Design review of a minibinder against ribonuclease VapC

This site on the bacterial ribonuclease VapC mixes acidic and basic side chains with hydrophobic residues, tyrosines and exposed loop backbone. A binder has to cover the nonpolar surface while accommodating the charges and hydrogen-bonding groups around it.

Target sequence: MADVDAAVADTHALMYHASGSPRLGKRAAAHFARCEAREAILYVPVAVIWEVGLLARGARVNLRRPPREFFADLFTNPAYQEYVLTAEQVFDADELRFTRDPFDALIVAAARELGLPLLTRDSDIAGSGAVRTIW

Starting binder, a helical design of 64 residues: EVNLSPRALRAMRAHEKTFRRLFGGDPEAVRELERATRALSRDPDATPEDVGEAFTRLFRRVRS

Modelled complex:
Amino acid sequence: MADVDAAVADTHALMYHASGSPRLGKRAAAHFARCEAREAILYVPVAVIWEVGLLARGARVNLRRPPREFFADLFTNPAYQEYVLTAEQVFDADELRFTRDPFDALIVAAARELGLPLLTRDSDIAGSGAVRTIW
Amino acid sequence: EVNLSPRALRAMRAHEKTFRRLFGGDPEAVRELERATRALSRDPDATPEDVGEAFTRLFRRVRS
């Protein structure tokens, strides 16, 4: 298996990692393990941060702490890098027609802007060809 | 002089910012960054993916 040294997280990948879920794909899990060892980089788009906050408020995930504290803790490890949301990404996301989910579109736009693969199990994203995916 | 497409330029700037945040205090790492960005800046055919792969290799070199 060829390891990548940098990738982008989607929301579910991050949540599966945080909860220790066996639903995390084997290649995604390997990348997170390398990040925990500070041997790789994982970008966390602002859209993911936003979506996690919404899921926590809606009781769809249990962070066991406020989202601000969860992410502050995550970003103490420099392998995890917050990735800015820009208007240009919004315009790029608006041109993606494979999804009507604005979070998916913005997350894909961030990965496309960085030229990096996205850690995702989403078959619509993978089938679109808009970005390389790893699971 | 920069000959990158707008999308490749955005990729390069994003990766450069991350690299400087992580390794900006290491003069040898910064010299490697400057060589890599100069080479990329002169490639009008570079895609964002080409830029991402170049920075992935740079991170690997500097980390080891």

All structures and binding changes here come from computational prediction, with no laboratory measurement.

In the starting model, the binder's helix 1 sets Arg7 and Arg10 against the target's acidic cluster of Glu88, Asp92 and Glu113, then runs past target Tyr83, Tyr43 and Gln81. The target contacts of helix 3 include Asp5, Glu39 and Ile41. Each step makes substitutions in the parent, the best binder so far, and is judged against it.

1. Arg63Leu raises predicted affinity and gives the new parent. In helix 3, the arginine forms a salt bridge with target Asp5 and a hydrogen bond to the Glu39 backbone, but lies near the target's positive Arg34. Leucine gives up those bonds and rests against target Glu39 and Ala40, while binder His15 gains packing and a hydrogen bond with target Tyr43. Relief of charge repulsion may outweigh the lost bonds.

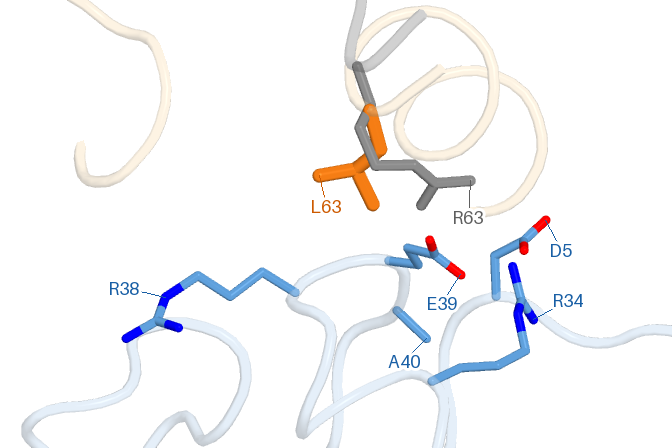
Arg63Leu near target Asp5, Arg34, Glu39 and Ala40, with the old side chain gray, the new one orange and target residues blue. Each close-up shows one of several predicted models, with close polar atoms joined by dashes; the discussion ignores those that don't recur across predictions.

2. Phe59Gln ranks lower, and the parent stands. Both side chains reach from helix 3 to target Ile41, but a polar amide is probably a poorer partner for that hydrocarbon than a phenyl ring. Binder His15 also loses its contacts with target Tyr43.

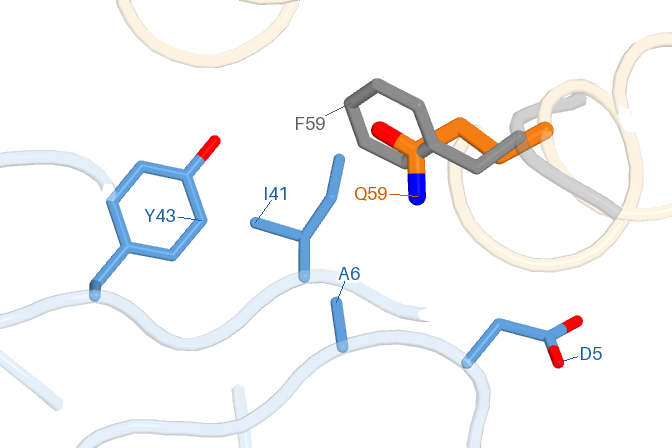
Phe59Gln with target Ala6, Ile41 and Tyr43.

3. With Ala11Tyr, predicted affinity falls sharply, so alanine stays. This helix 1 alanine only grazes target Glu113 and Leu114. The tyrosine variant cannot be placed reliably on the target, so crowding by the ring is only a plausible explanation.

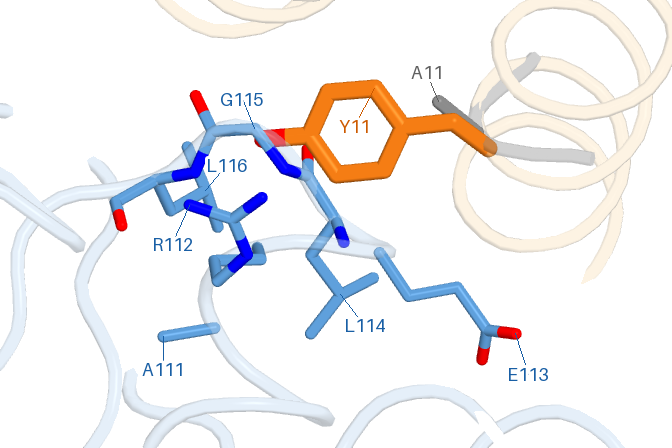
Ala11Tyr overlaid on the parent's pose, beside target Glu113, Leu114 and Gly115.

4. Ala14Trp has a negative predicted effect and is dropped. Alanine in helix 1 sits against target Tyr83, and tryptophan extends that contact to Val84, Thr86 and Glu113. However, binder His15 loses its hold on target Tyr43, suggesting that the bulky ring gains surface at its neighbor's expense.

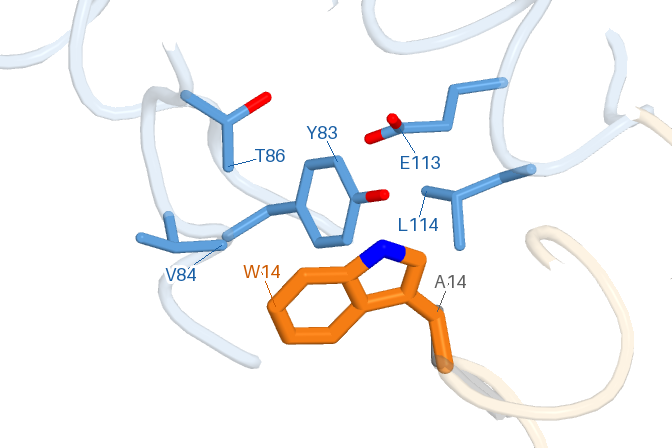
Ala14Trp among target Tyr83, Val84, Thr86 and Glu113.

5. Thr56Ser improves the modelled interface and is carried forward. Threonine in helix 3 leans on target Asp5, whereas serine hydrogen-bonds to the backbone of Asp5 and Ala6. Removing the methyl group probably lets the hydroxyl approach the main chain more favorably.

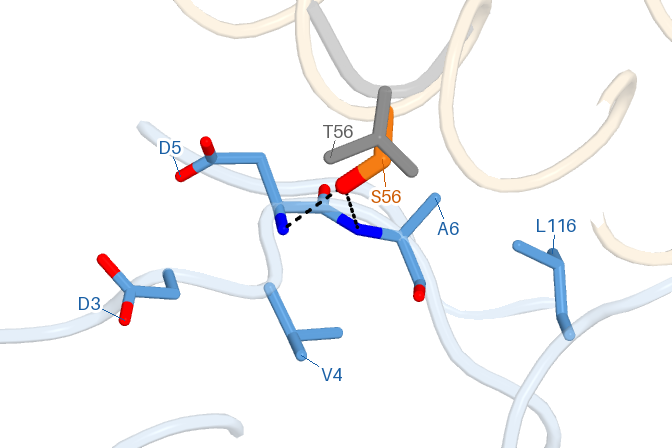
Thr56Ser beside target Val4, Asp5 and Ala6.

6. Phe59Asn ranks far lower and is discarded. The short amide scarcely reaches target Ile41, which the ring covers. Binder His15 loses its contacts with target Tyr43, and binder Ser56 its bond to target Ala6. Hydrophobic packing here may support the surrounding contacts too.

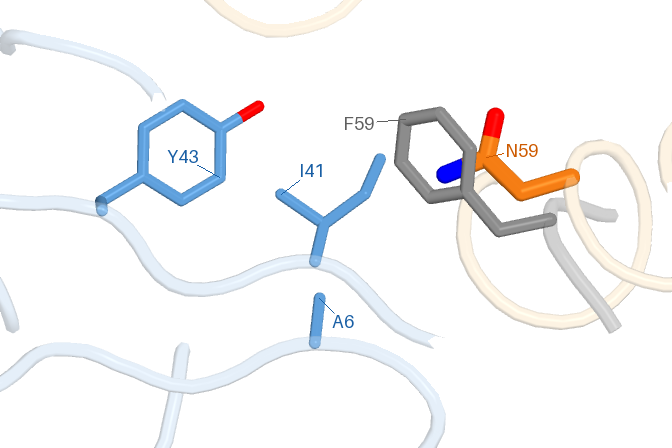
Phe59Asn with target Ala6, Ile41 and Tyr43.

7. Ala11Gly + Ala36Val increases predicted affinity, and both enter the parent. Glycine, like alanine, only brushes target Glu113 and Leu114, and position 36 in helix 2 has no lasting target contact either way. Relative to the parent, binder Arg7 and Arg10 gain packing against target Glu113, while binder Leu22 slips away from target Pro78. Glycine may let helix 1 settle closer, but neither substitution is tested alone.

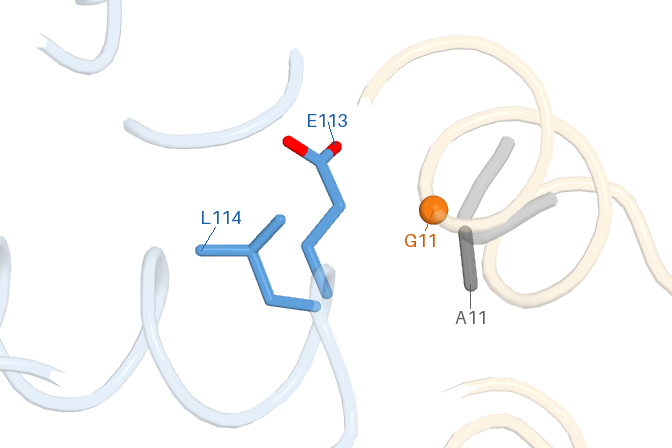
Ala11Gly opposite target Glu113 and Leu114.

8. Gly11Asn causes a large fall in predicted affinity, so glycine remains. Its light contact with target Glu113 and Leu114 gives way to a complex with no dependable arrangement. As with tyrosine, lack of room is a reasonable inference, though there are no contacts to confirm it.

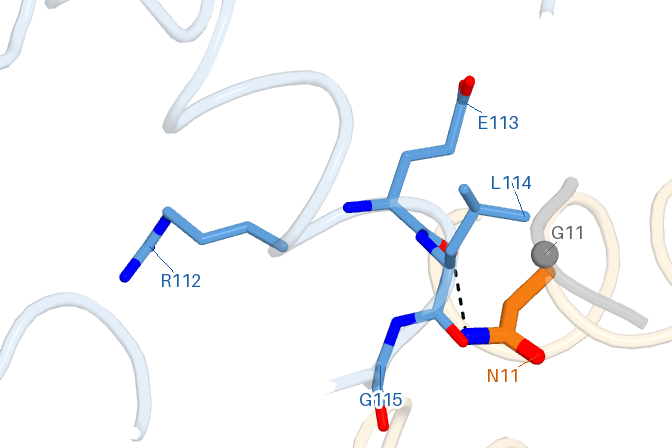
Gly11Asn beside target Arg112, Glu113, Leu114 and Gly115.

9. Under Arg7His + Arg10Glu, the modelled interface deteriorates greatly, and both arginines are kept. Binder Arg7 forms a salt bridge with target Asp92, and Arg10 with Glu88, Asp92 and Glu113. Histidine still touches the cluster and hydrogen-bonds to Glu113, but the salt bridges vanish and the new glutamate lies against Glu113, acid beside acid. Binder Ser56 also loses its bond to target Ala6. Lost charge pairing is the likely cause, with each substitution's share unknown.

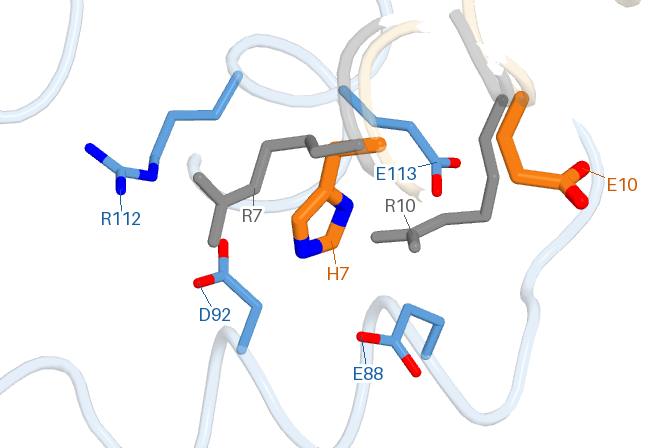
Arg7His + Arg10Glu facing target Glu88, Asp92, Arg112 and Glu113.

10. Leu22Ser + Phe59Leu ranks far lower, and neither is retained. Serine in helix 1 loses the leucine's faint contacts with target Ile41, Pro78 and Gln81. Leu59 still meets target Ile41 and adds Asp5, but binder Ser56 loses its bond to Asp5 and binder Leu63 leaves target Ala40. The fall cannot be assigned to either substitution alone.

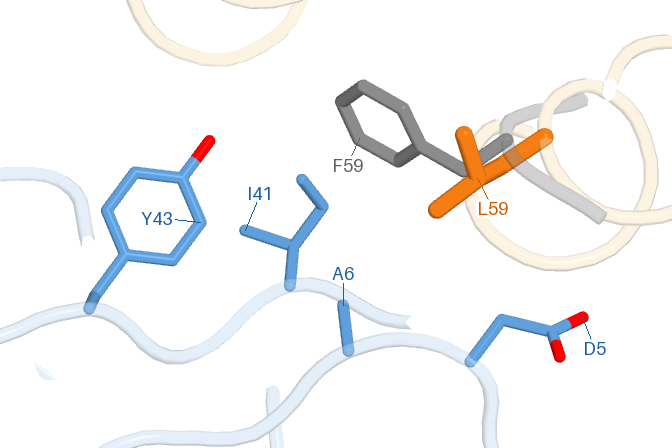
Phe59Leu with target Asp5, Ala6 and Ile41.

11. Phe59Ile leaves predicted affinity about level, so phenylalanine stays. Isoleucine preserves the packing against target Ile41. Binder Leu22 gains contact with target Ile41 and Pro78, while binder Leu63 loses target Ala40. Set beside the amide variants, this suggests that hydrophobic character matters more here than aromaticity.

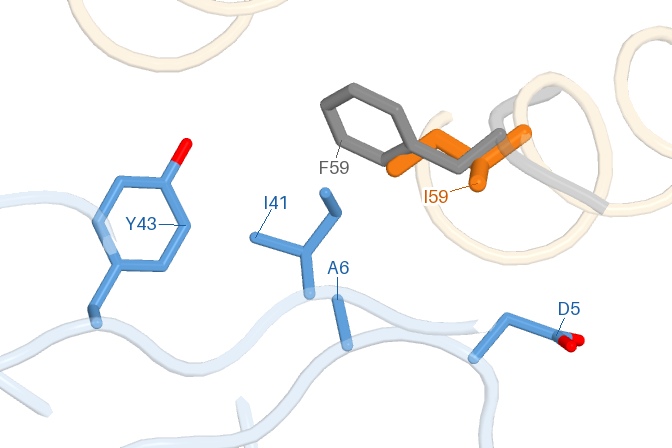
Phe59Ile near target Ala6, Ile41 and Tyr43.

12. The predicted effect of Gly11Ala + Leu63Arg is strongly negative, and the parent stands. Arginine regains its bonds to target Asp5 and Glu39, along with its proximity to Arg34, while alanine again just skims target Glu113 and Leu114. Binder Ser56 loses its backbone hydrogen bonds, and binder Arg7 its packing against target Glu113. Val36 is still present, so it cannot sustain the earlier gains against these combined reversions.

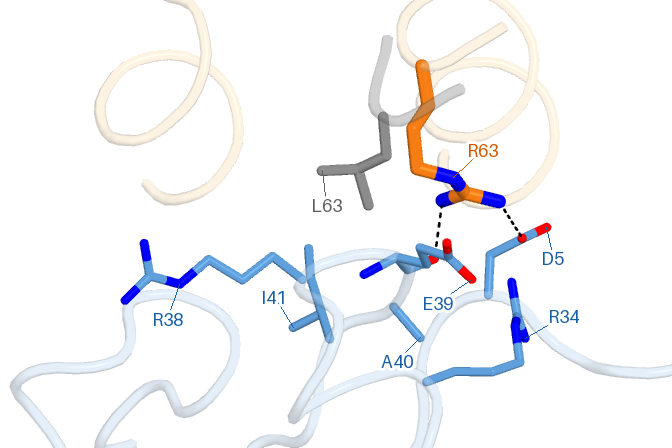
Leu63Arg near target Asp5, Arg34, Glu39 and Ala40.

13. With Gly11Arg + Leu22Ile, predicted affinity decreases steeply, and the pair is dropped. Both positions go from marginal to definite contact: arginine hydrogen-bonds to the backbone of target Arg112 and Glu113 and lies against Leu114, while isoleucine meets target Ile41. Yet binder Arg7 loses its salt bridge to target Asp92, and both it and Arg10 lose packing against Glu113. A long side chain at position 11 may displace them, although the effect of Leu22Ile is not separated.

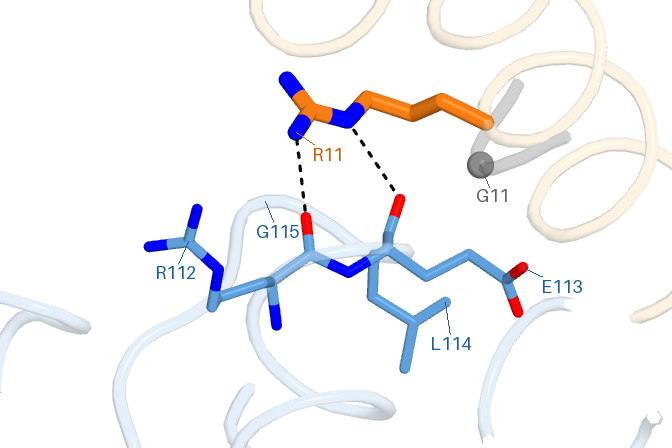
Gly11Arg beside target Arg112, Glu113 and Leu114.

14. Ser56Asn ranks about the same, and serine is retained. Asparagine keeps the hydrogen bonds to the backbone of target Asp5 and Ala6 and adds packing against Val4 and Asp5, while binder Phe59 picks up target Ala6. The shared backbone bonds seem to matter more than the extra contact.

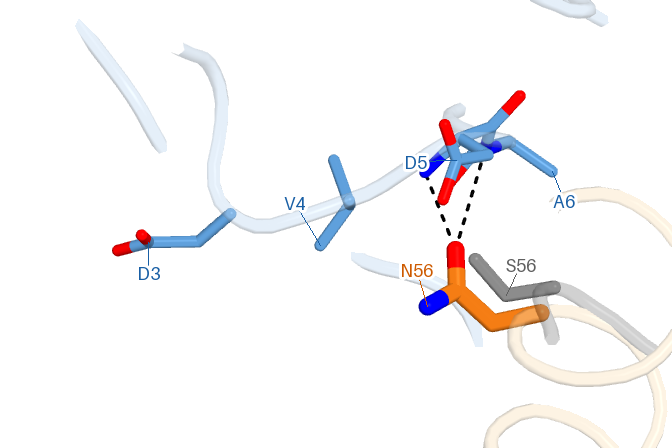
Ser56Asn along target Val4, Asp5 and Ala6.

15. Leu63His has a roughly neutral predicted effect, so leucine stays. Histidine keeps contact with target Glu39 and Ala40, adds Ile41 and hydrogen-bonds to the Glu39 backbone. Being mostly uncharged, it may share leucine's advantage over arginine near target Arg34.

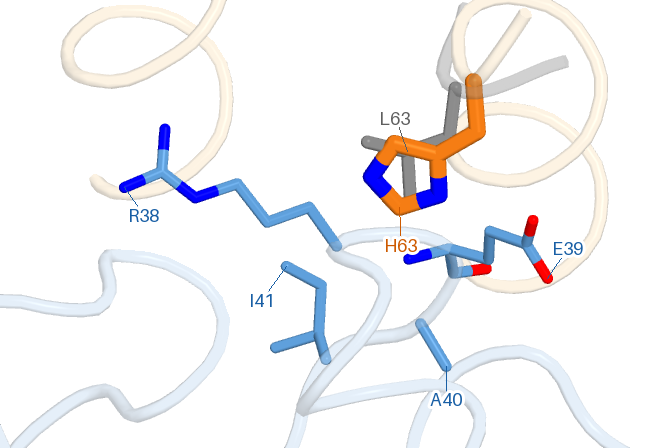
Leu63His with target Glu39, Ala40 and Ile41.

16. Val2Ile leaves the modelled interface essentially unchanged and is not adopted. Neither side chain at this loop position makes a persistent target contact, which fits the lack of effect.

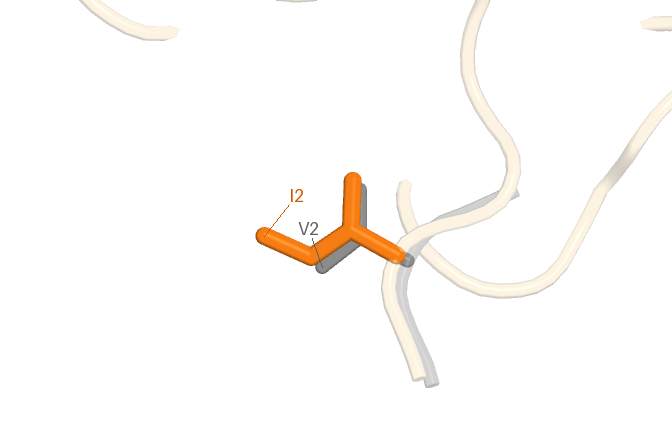
Val2Ile, with no target residue close enough to be drawn.

The best design is the parent from step 7, carrying Ala11Gly + Ala36Val + Thr56Ser + Arg63Leu. It ranks far higher than the starting binder, and its interface is predicted with confidence.

Final sequence: EVNLSPRALRGMRAHEKTFRRLFGGDPEAVRELERVTRALSRDPDATPEDVGEAFSRLFRRVLS

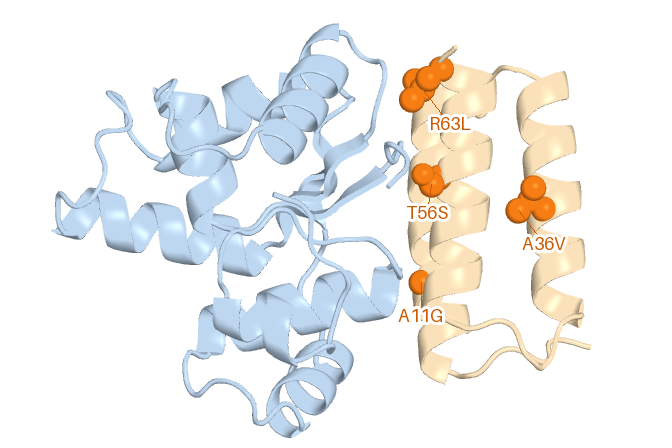
The whole final complex, with the target pale blue, the binder pale orange and side chains that differ from the start as orange spheres.

On binder helix 1, the predictions favor arginines at positions 7 and 10 facing the target's acidic cluster, and small residues where the helix passes close: glycine at 11, introduced together with Val36, and alanine at 14. Binder His15 and Thr18 hydrogen-bond to target Tyr43, and binder Arg21 to target Gln81, though alternatives at these positions are untested.

On helix 3, they favor serine or asparagine at 56 to bond with the target backbone, a hydrophobic phenylalanine or isoleucine at 59 against target Ile41, and leucine or histidine at 63. They argue against side chains larger than alanine at 11, tryptophan at 14, amides at 59, arginine at 63 and giving up the positive pair at 7 and 10. In these models, added contact does not pay when it disturbs the existing salt bridges and hydrogen bonds.